An arginine on one of the target's helices offered a binder two things at once: a charged tip to pair with and a long aliphatic stem to lean on. Beside it lay a valine and a methionine, and nearby a second helix began with a proline and a serine. The target was a HAD family phosphatase from Simkania, possibly a single domain of it.

Target sequence: MYFRKFFLTLMTSSALFATSNTVLFDFGGVMTGEPNRVLVMNFLCESLELMPSEFEKANLEKRQAFLEHGINDLQFWLEYASKHNISLPKEWEQEFKGVLKNAIGINDEMYALVEELKSKKIPVALLSNIDKRLSTILRELDLYYPFEPCLLSCDIGAEKPDLRAYEVALNHLNTPAHQIVFFDDREENIEAAKQAGLDAILFESAAQAREELAKRNLL

Starting minibinder, 93 residues: VSLEELEEFYEEVKNSKDKNAKDLIEILMELIEELIEENKDNEDLKEFFEDIKFAVDIMWEHIEEGEYDEKEALQYLAYYVIELINKLKKEEK

Backbone model:
Amino acid sequence: MYFRKFFLTLMTSSALFATSNTVLFDFGGVMTGEPNRVLVMNFLCESLELMPSEFEKANLEKRQAFLEHGINDLQFWLEYASKHNISLPKEWEQEFKGVLKNAIGINDEMYALVEELKSKKIPVALLSNIDKRLSTILRELDLYYPFEPCLLSCDIGAEKPDLRAYEVALNHLNTPAHQIVFFDDREENIEAAKQAGLDAILFESAAQAREELAKRNLL
Amino acid sequence: VSLEELEEFYEEVKNSKDKNAKDLIEILMELIEELIEENKDNEDLKEFFEDIKFAVDIMWEHIEEGEYDEKEALQYLAYYVIELINKLKKEEK
């Protein structure tokens, strides 16, 4: 019983209890910065020649298409253009994906940090509060690629700071909670993670995250 | 309704910390209704302002249904204010 070894040690010198071995990240506010959603509206209105009311009305159709048929945002707009006989440049989908990435505000320094952890064979996982629609966009953009497991609240049926979200994460990671370093930018999520036994750190920056990981011999 | 009034409202939307998007939508709707009345004899401007009004009205439905969160709604609201400003600037030339 791994928990009993930790409890019974008077002076922790064991690598199993003193050495973190897994990093769990939040997505929003950690892997991303400040969103700029207007970039998406500008691109769609310009490239599809939509008036503002046409854009908002199409978003009603988009919502219904997702709810009724699971049609994601990228698929919806491609089908919208086809349905309305709008010719799109061959590069349109690639360009739209680029606009979506810019609108999300990707934190390049954090992706570089995660790639460094992966190069060192350190397990890197995600625990994110997100709805099904937005997570589908992030999957289409291949933004979850470095995380295994990728635990999304819409998939697991629990969200931070509910302790059930951390319990699900612990079950998937199959490692003692105190060996998991958890980064999240929200204080209530950090507090709940500590209650679940995680080594939780309030995220401030990629530089701060690097320092905390270095202290734990993970960088 | 003047360019200065719209520019002041734009800054209010950008710096909003105490108002939710629905409150700001109500204010914008009133401003647009004044713009429509003031320009009722200019068919191009009237049609443009009516289109923005319809878009902003649909945003209310998006917020109530949870399609737009508060931050997203504020960003789109600011965009529509800029569209009004740009349209009026274009007409001055």
């Amino acid at each position: 019983m791994y928990f009993r070894k930790f409890f019974l040690t008077l002076m922790t010198s064991s690598a199993l209890f003193a050495t973190s071995n897994t990093v769990l990240f939040d997505f929003g506010g950690v892997m991303t910065g400040e969103p700029n959603r207007v970039l998406v509206m500008n691109f769609l209105c310009e490239s599809l020649e939509l008036m503002p009311s046409e854009f908002e009305k199409a978003n009603l159709e988009k919502r219904q298409a997702f709810l009724e048929h699971g049609i994601n945002d990228l698929q919806f707009w491609l089908e919208y253009a086809s349905k309305h006989n709008i010719s799109l440049p061959k590069e349109w989908e690639q360009e739209f994906k680029g606009v979506l990435k810019n609108a999300i505000g990707i934190n390049d320094e954090m992706y570089a940090l995660v790639e460094e952890l992966k190069s060192k064979k350190i397990p890197v996982a995600l625990l994110s509060n997100i709805d099904k629609r937005l997570s589908t966009i992030l999957r289409e953009l291949d933004l979850y690629y470095p995380f295994e497991p990728c635990l999304l609240s819409c998939d697991i049926g629990a969200e931070k700071p509910d302790l059930r979200a951390y319990e699900v994460a612990l079950n998937h990671l199959n490692t003692p909670a105190h060996q998991i370093v958890f980064f999240d930018d929200r204080e209530e999520n950090i507090e709940a993670a500590k209650q679940a036994g995680l080594d939780a750190i309030l995220f401030e920056s990629a530089a701060q995250a690097r320092e905390e990981l270095a202290k734990r011999n993970l960088l | 309704v003047s360019l200065e009034e719209l520019e002041e409202f734009y800054e209010e939307v950008k710096n909003s910390k105490d108002k939710n998007a629905k409150d700001l939508i109500e204010i914008l709707m009133e401003l647009i209704e004044e713009l429509i009345e003031e320009n009722k004899d200019n068919e191009d401007l009237k049609e443009f302002f009516e289109d923005i009004k319809f878009a902003v009205d649909i945003m209310w439905e998006h917020i109530e249904e949870g399609e737009y969160d508060e931050k997203e709604a504020l960003q789109y609201l600011a965009y529509y204010v800029i569209e009004l400003i740009n349209k009026l600037k274009k007409e001055e030339k």

Binder helix 3 ran along the target from M51 to R63, helix 4 covered that arginine, R37, with V38 and M41, and the connecting loop reached toward both regions. Every structure here, and every gain, loss or tie, was calculated rather than measured. Each trial modified the current lead, initially the starting design.

Trial 1, A55->R/E67->A, was predicted to diminish binding sharply. Binder A55 had sat against target P52 and S53, where an arginine would probably be cramped, and binder E67 had formed salt bridges with target R63 and R133, which alanine cannot make. The variant had no reliable docking arrangement, and either change could have been responsible.

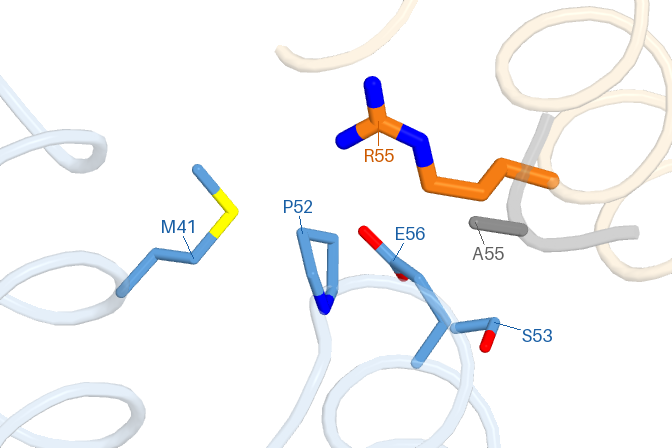
A55->R beside target P52 and S53, with the old side chain gray, the new one orange and target residues blue. These views use one predicted model apiece and draw its polar contacts as dashes; the text follows the consensus of the predictions, so the two can differ.

With Q75->Y/Y80->R in trial 2, the modelled interface deteriorated severely. The binder's Q75 had hydrogen-bonded to the target backbone at P35 and R37, while its Y80 lay against target M41, P52 and E56 and hydrogen-bonded to the last. No convincing pose emerged. Tyrosine may have been unable to mimic the amide, and arginine may have suited the partly greasy patch poorly.

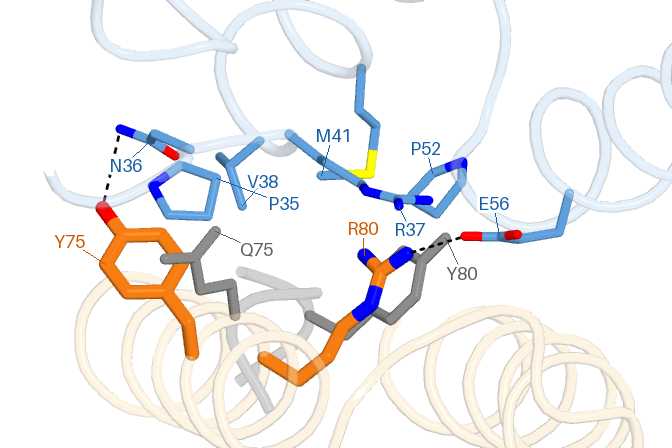
Q75->Y/Y80->R with target P35, R37, M41, P52 and E56.

Trial 3 introduced F54->E/Y76->F and was predicted to boost binding greatly. Binder E54 kept the phenylalanine's contact with target S53 and added a salt bridge to K57. Binder F76 touched the same target residues as before, R37, V38 and M41, now without a hydroxyl that may have been costly to bury. In the binder loop, E67 gained a salt bridge and a backbone hydrogen bond to target R37, and Y68 settled against it too, although binder K71 left target P35. The credit could not be divided, and both substitutions entered the current lead.

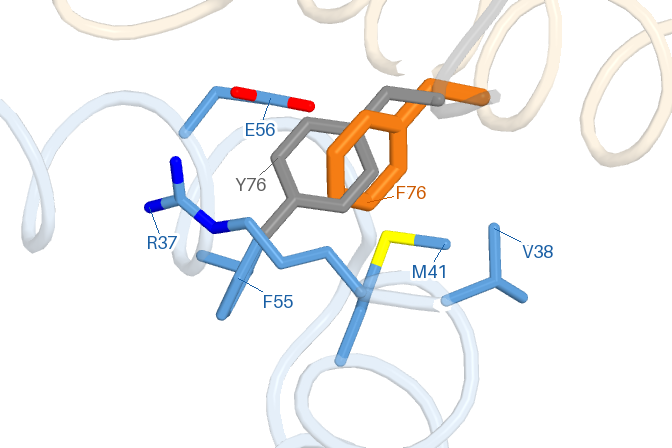
Y76->F among target R37, V38, M41 and F55.

For D51->W/E67->Y, trial 4, the predicted effect was strongly negative. Binder D51 had hydrogen-bonded to both the side chain and backbone of target S53, as carboxylates often do at the start of a helix, and binder E67 had bridged target R37 and R63. Aromatic rings supplied neither acid, a plausible reason why the binder could not be placed with confidence.

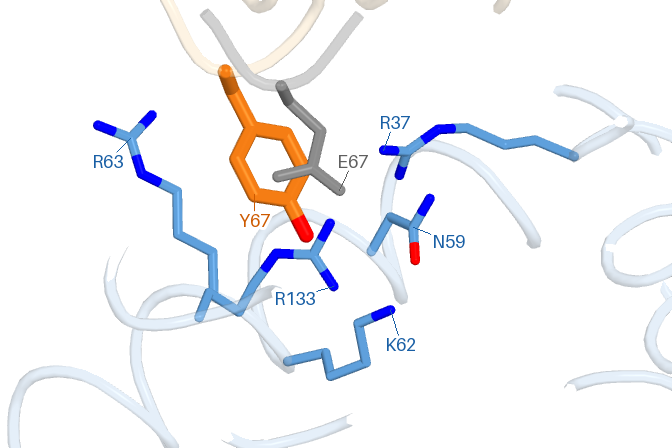
E67->Y near target R37, K62 and R63.

In trial 5, A55->R/E65->Q was predicted to destabilize the complex badly, leaving no trustworthy pose. Binder E65 had held target R63 through a backbone hydrogen bond, which glutamine could in principle preserve. Suspicion therefore fell more on the arginine crowding target P52 and S53.

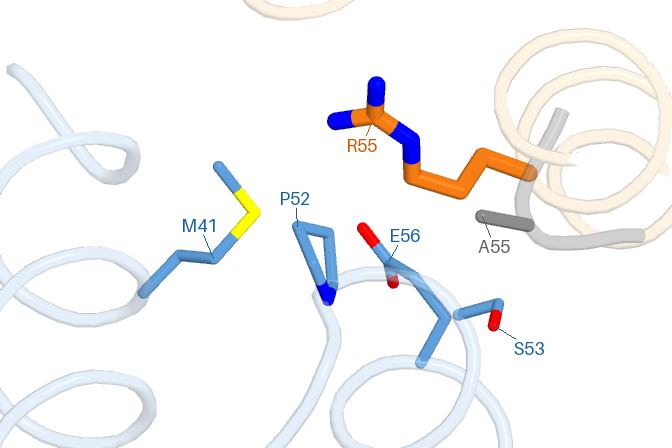
A55->R with target M41, P52, S53 and E56.

Trial 6 reversed two charges with E67->K/E72->K, and the modelled interface deteriorated greatly. Both binder glutamates had paired with target R37, and E67 with R63 as well. The binder now docked differently, its K67 pairing with target E46 and its K72 touching target M51. Repulsion from the arginines was a likely cause of the move.

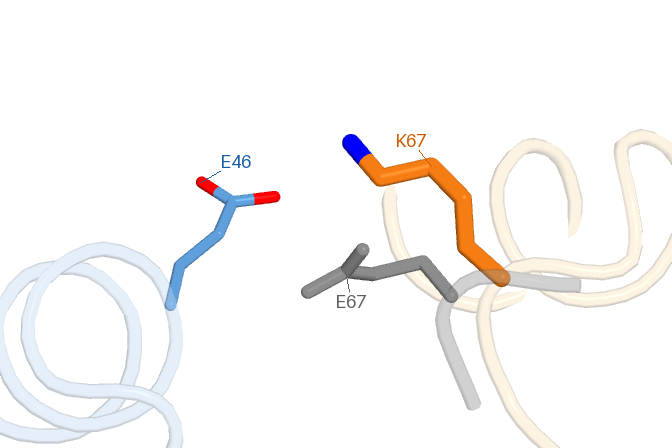
E67->K near target E46, with the old binder superimposed on the new pose.

Y68->D/Y79->I, in trial 7, was predicted to diminish binding substantially. Binder Y68 had rested on target R37 and E56 and hydrogen-bonded to E56 and N59; the aspartate exchanged all this for a salt bridge to R63. Binder I79 retained target V38 and M41 and reached R37, but lost the tyrosine's hydrogen bond to N42. Binder H62 also lost its hydrogen bonds to target E56, so the network around that glutamate seemed to matter more than a new ion pair.

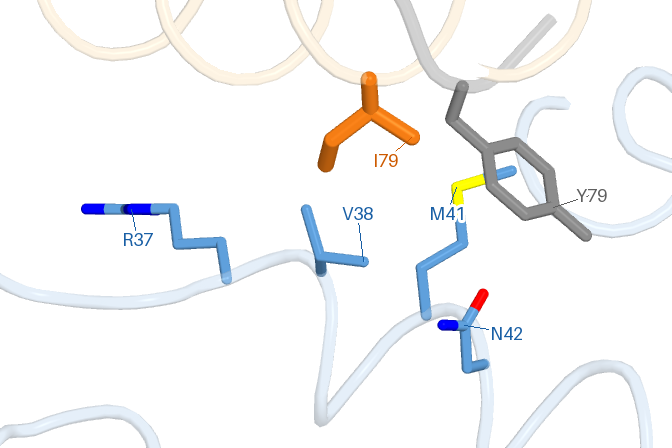
Y79->I beside target R37, V38, M41 and N42.

Trial 8 tried Y68->W/Y80->Q, with a strongly negative predicted effect and no dependable pose. Both binder tyrosines had hydrogen-bonded to target E56. Tryptophan places its donor differently, and glutamine offers less surface to target M41 and P52, so both sides of that arrangement may have suffered.

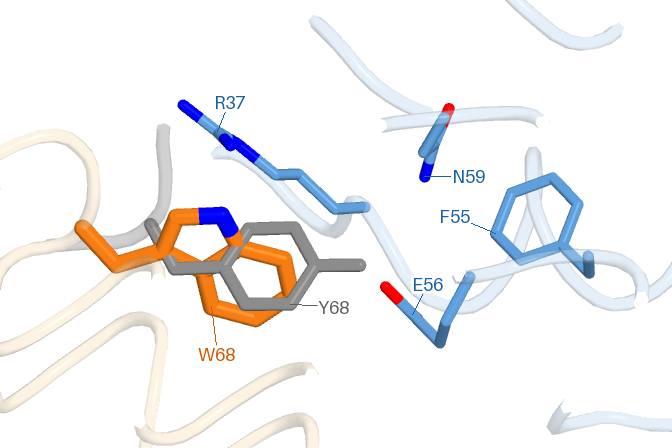
Y68->W near target R37, E56 and N59.

The pair in trial 9, A55->N/F76->D, was predicted to destabilize the complex severely. The docking was too uncertain to read, but aspartate put a charge where the binder's ring had covered target V38, M41 and R37. Asparagine meanwhile added polar bulk against target P52 and S53.

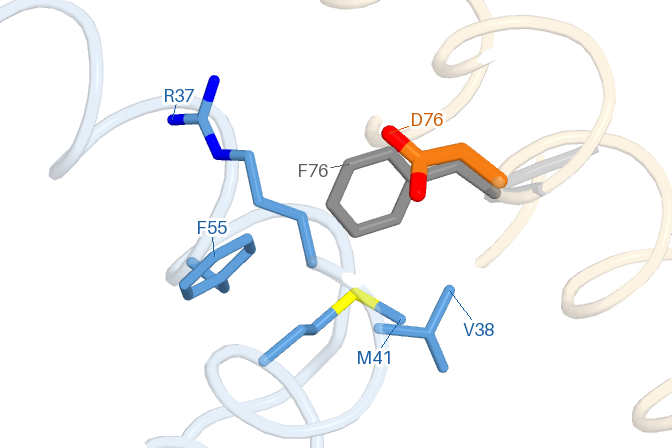
F76->D with target R37, V38 and M41, the variant superimposed on the earlier design's pose.

After I58->G/K71->E in trial 10, the modelled interface deteriorated markedly. Binder I58 had lain across target E56, K57 and L60, whereas glycine, also a poor helix former, made no lasting contact. At binder position 71, a salt bridge to target E34 became a close approach of like charges. Binder E67 lost its hold on target R37 as well.

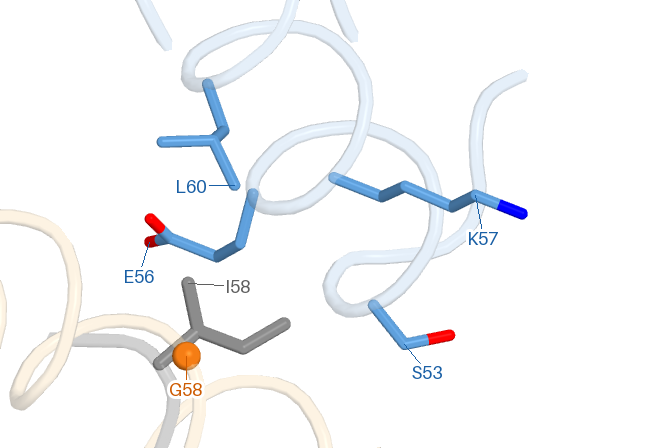
I58->G opposite target E56, K57 and L60.

Trial 11, M59->I/Y79->A, was predicted to stabilize the complex. Binder residue 59 only grazed target E56, before and after. Binder A79 kept target V38 but gave up M41 and the hydrogen bond to N42, while binder F76 gained contact with target F55. Trimming the tyrosine may have let helix 4 seat better, though the contacts did not settle which change helped. Both were carried into the current lead.

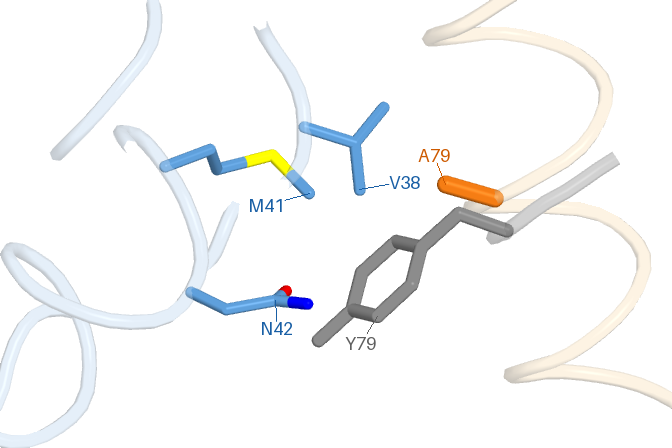
Y79->A beside target V38, M41 and N42.

In trial 12, A55->I/E67->Y was predicted to diminish binding steeply, and no credible pose was found. Binder E67 had by now been pairing with target R37, K62 and R63, a basic cluster that tyrosine could not neutralize. The branched isoleucine was probably also too large against target P52 and S53.

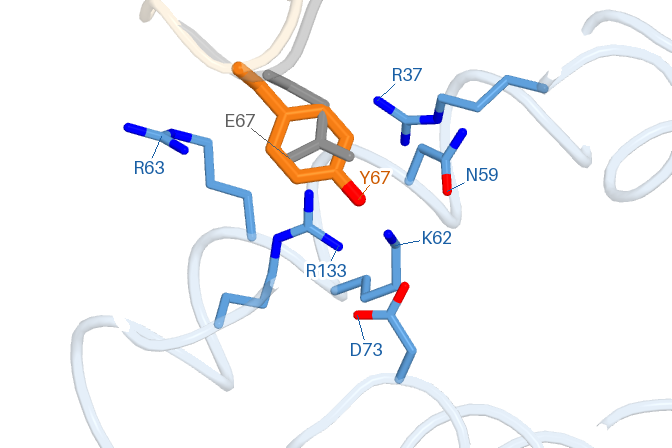
E67->Y near target R37, K62 and R63, the variant superimposed on the earlier design's pose.

A55->H/Q75->M followed in trial 13, and the predicted effect was heavily negative. Histidine again enlarged the binder side chain facing target P52 and S53, and methionine lacked the amide that had bonded to the target backbone at P35 and R37. With the binder's placement unresolved, both explanations remained inferences.

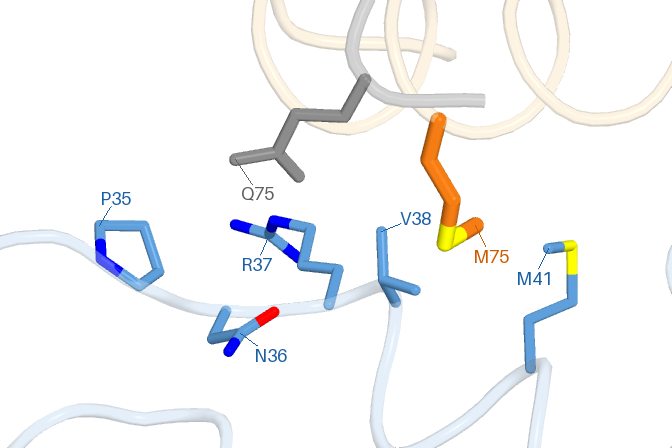
Q75->M alongside target P35, N36, R37 and V38.

With D51->E/E65->K in trial 14, the modelled interface was essentially unchanged in quality. The binder's longer acid preserved the hydrogen bonds to target S53, while its K65 made no persistent contact, giving up the backbone bond to target R63. Small gains and losses elsewhere appeared to cancel, and the current lead was retained.

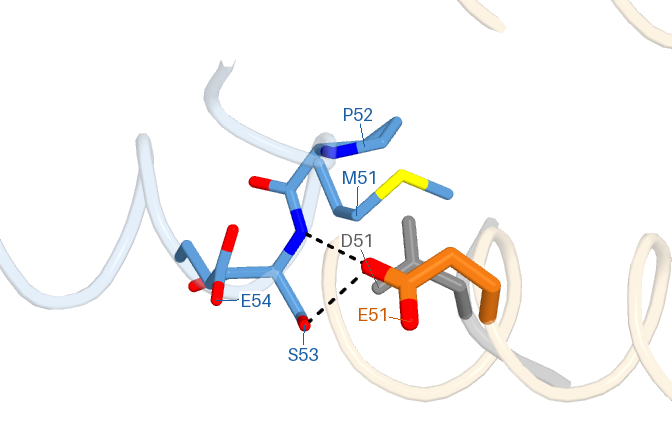
D51->E next to target M51, P52 and S53.

Trial 15, Q75->W/A79->W, was predicted to destabilize the complex considerably. Binder W75 touched target N36 and V38 but lost the hydrogen bonds to the backbone, and binder W79 covered target V38 and M41. The added bulk seemed to displace the neighbouring rings: binder Y68 left target E56, F76 left target F55, and Y80 left target M41.

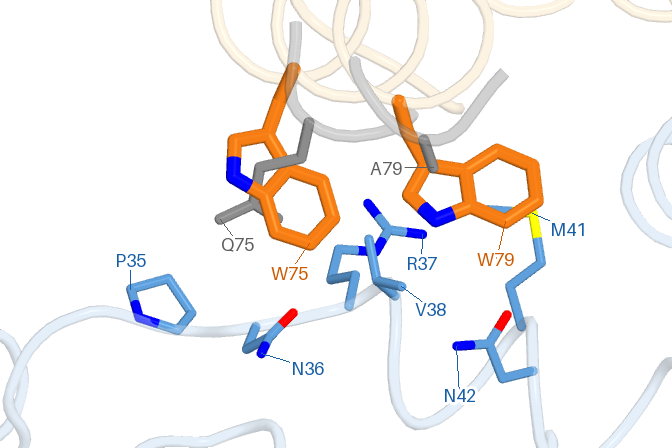
Q75->W/A79->W over target P35, N36, R37, V38 and M41.

For D51->L/A79->I in trial 16, the predicted effect was strongly negative. Binder L51 still touched target M51 and S53 but could not hydrogen-bond as aspartate and glutamate had. Binder I79 added contact with target M41, yet binder I58 and E61 both came away from target L60. The missing acid was a reasonable suspect, though the isoleucine could not be cleared.

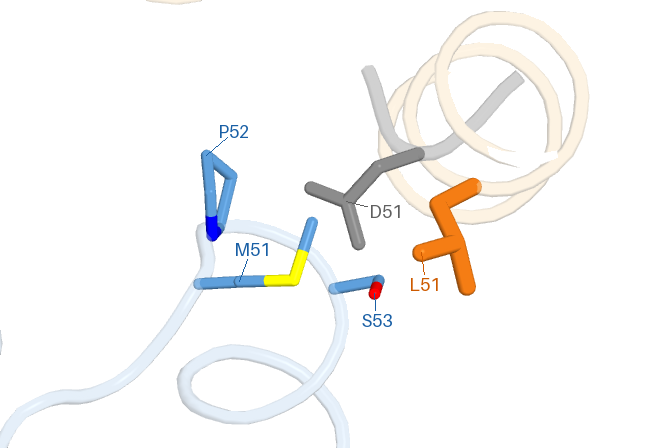
D51->L against target M51, P52 and S53.

Trial 17 made E72->Q/Q75->I, and the modelled interface deteriorated sharply. Binder Q72 stayed against target R37 without the salt bridge, and binder I75 merely brushed target V38 instead of bonding to the backbone. Binder Y68 lost target R37 too, suggesting that the whole grip around the arginine had loosened.

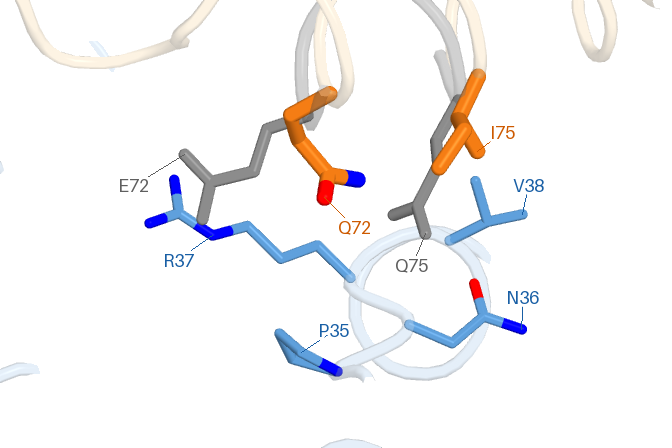
E72->Q/Q75->I near target P35, R37 and V38.

E54->R/A55->Y, in trial 18, was predicted to diminish binding greatly. A positive charge replaced the binder acid paired with target K57, and a large ring replaced the methyl group against target P52 and S53. Repulsion and crowding could each explain the absence of a well-defined pose.

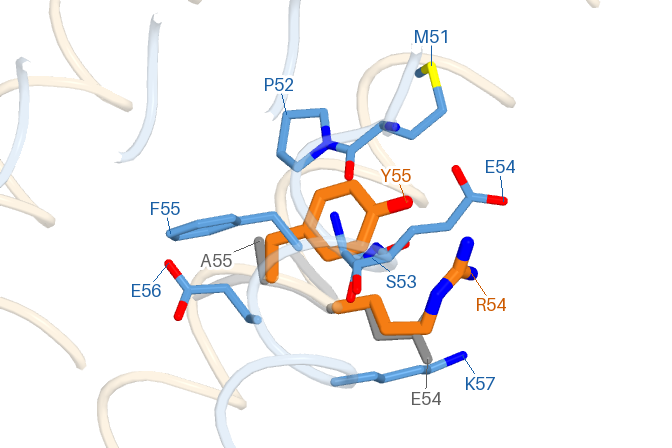
E54->R/A55->Y beside target P52, S53 and K57, the variant superimposed on the earlier design's pose.

The best design overall came from trial 11 and carried F54->E/M59->I/Y76->F/Y79->A. Its interface was modelled with confidence, and it was predicted to bind far better than the start.

Final sequence: VSLEELEEFYEEVKNSKDKNAKDLIEILMELIEELIEENKDNEDLKEFFEDIKEAVDIIWEHIEEGEYDEKEALQFLAAYVIELINKLKKEEK

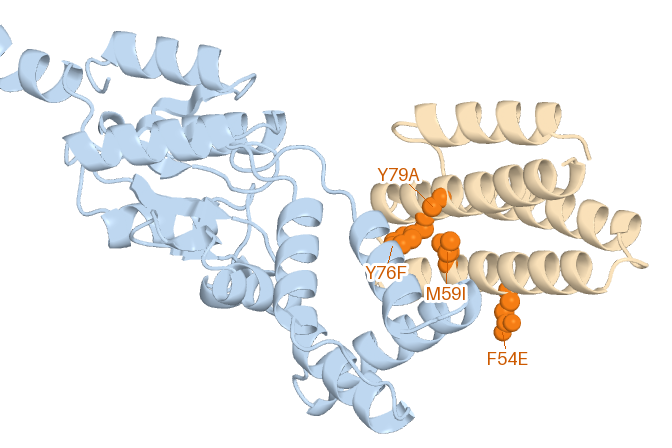
The whole final complex, with the target pale blue, the binder pale orange and the side chains that differ from the start as orange spheres.

Because substitutions came in pairs, the preferences of single positions remained inferences. Around target R37, the predictions favored binder acids at 67 and 72, the former also reaching target K62 and R63, and glutamine at 75 for the target backbone. They favored phenylalanine at binder 76 over target V38, M41 and F55, with a small residue at 79. Target E56 was best served by binder H62, Y68 and Y80, with I58 extending to target L60. At the start of the target's P52 helix, the predictions favored an acid at binder 51 for S53, alanine at 55, and glutamate at 54 for K57, while binder 65 tolerated a charge reversal. They argued against enlarging residue 55, stripping or reversing the acids that faced the target's basic residues, putting charge into the hydrophobic patch, and trading well-placed hydrogen bonds for nonpolar bulk.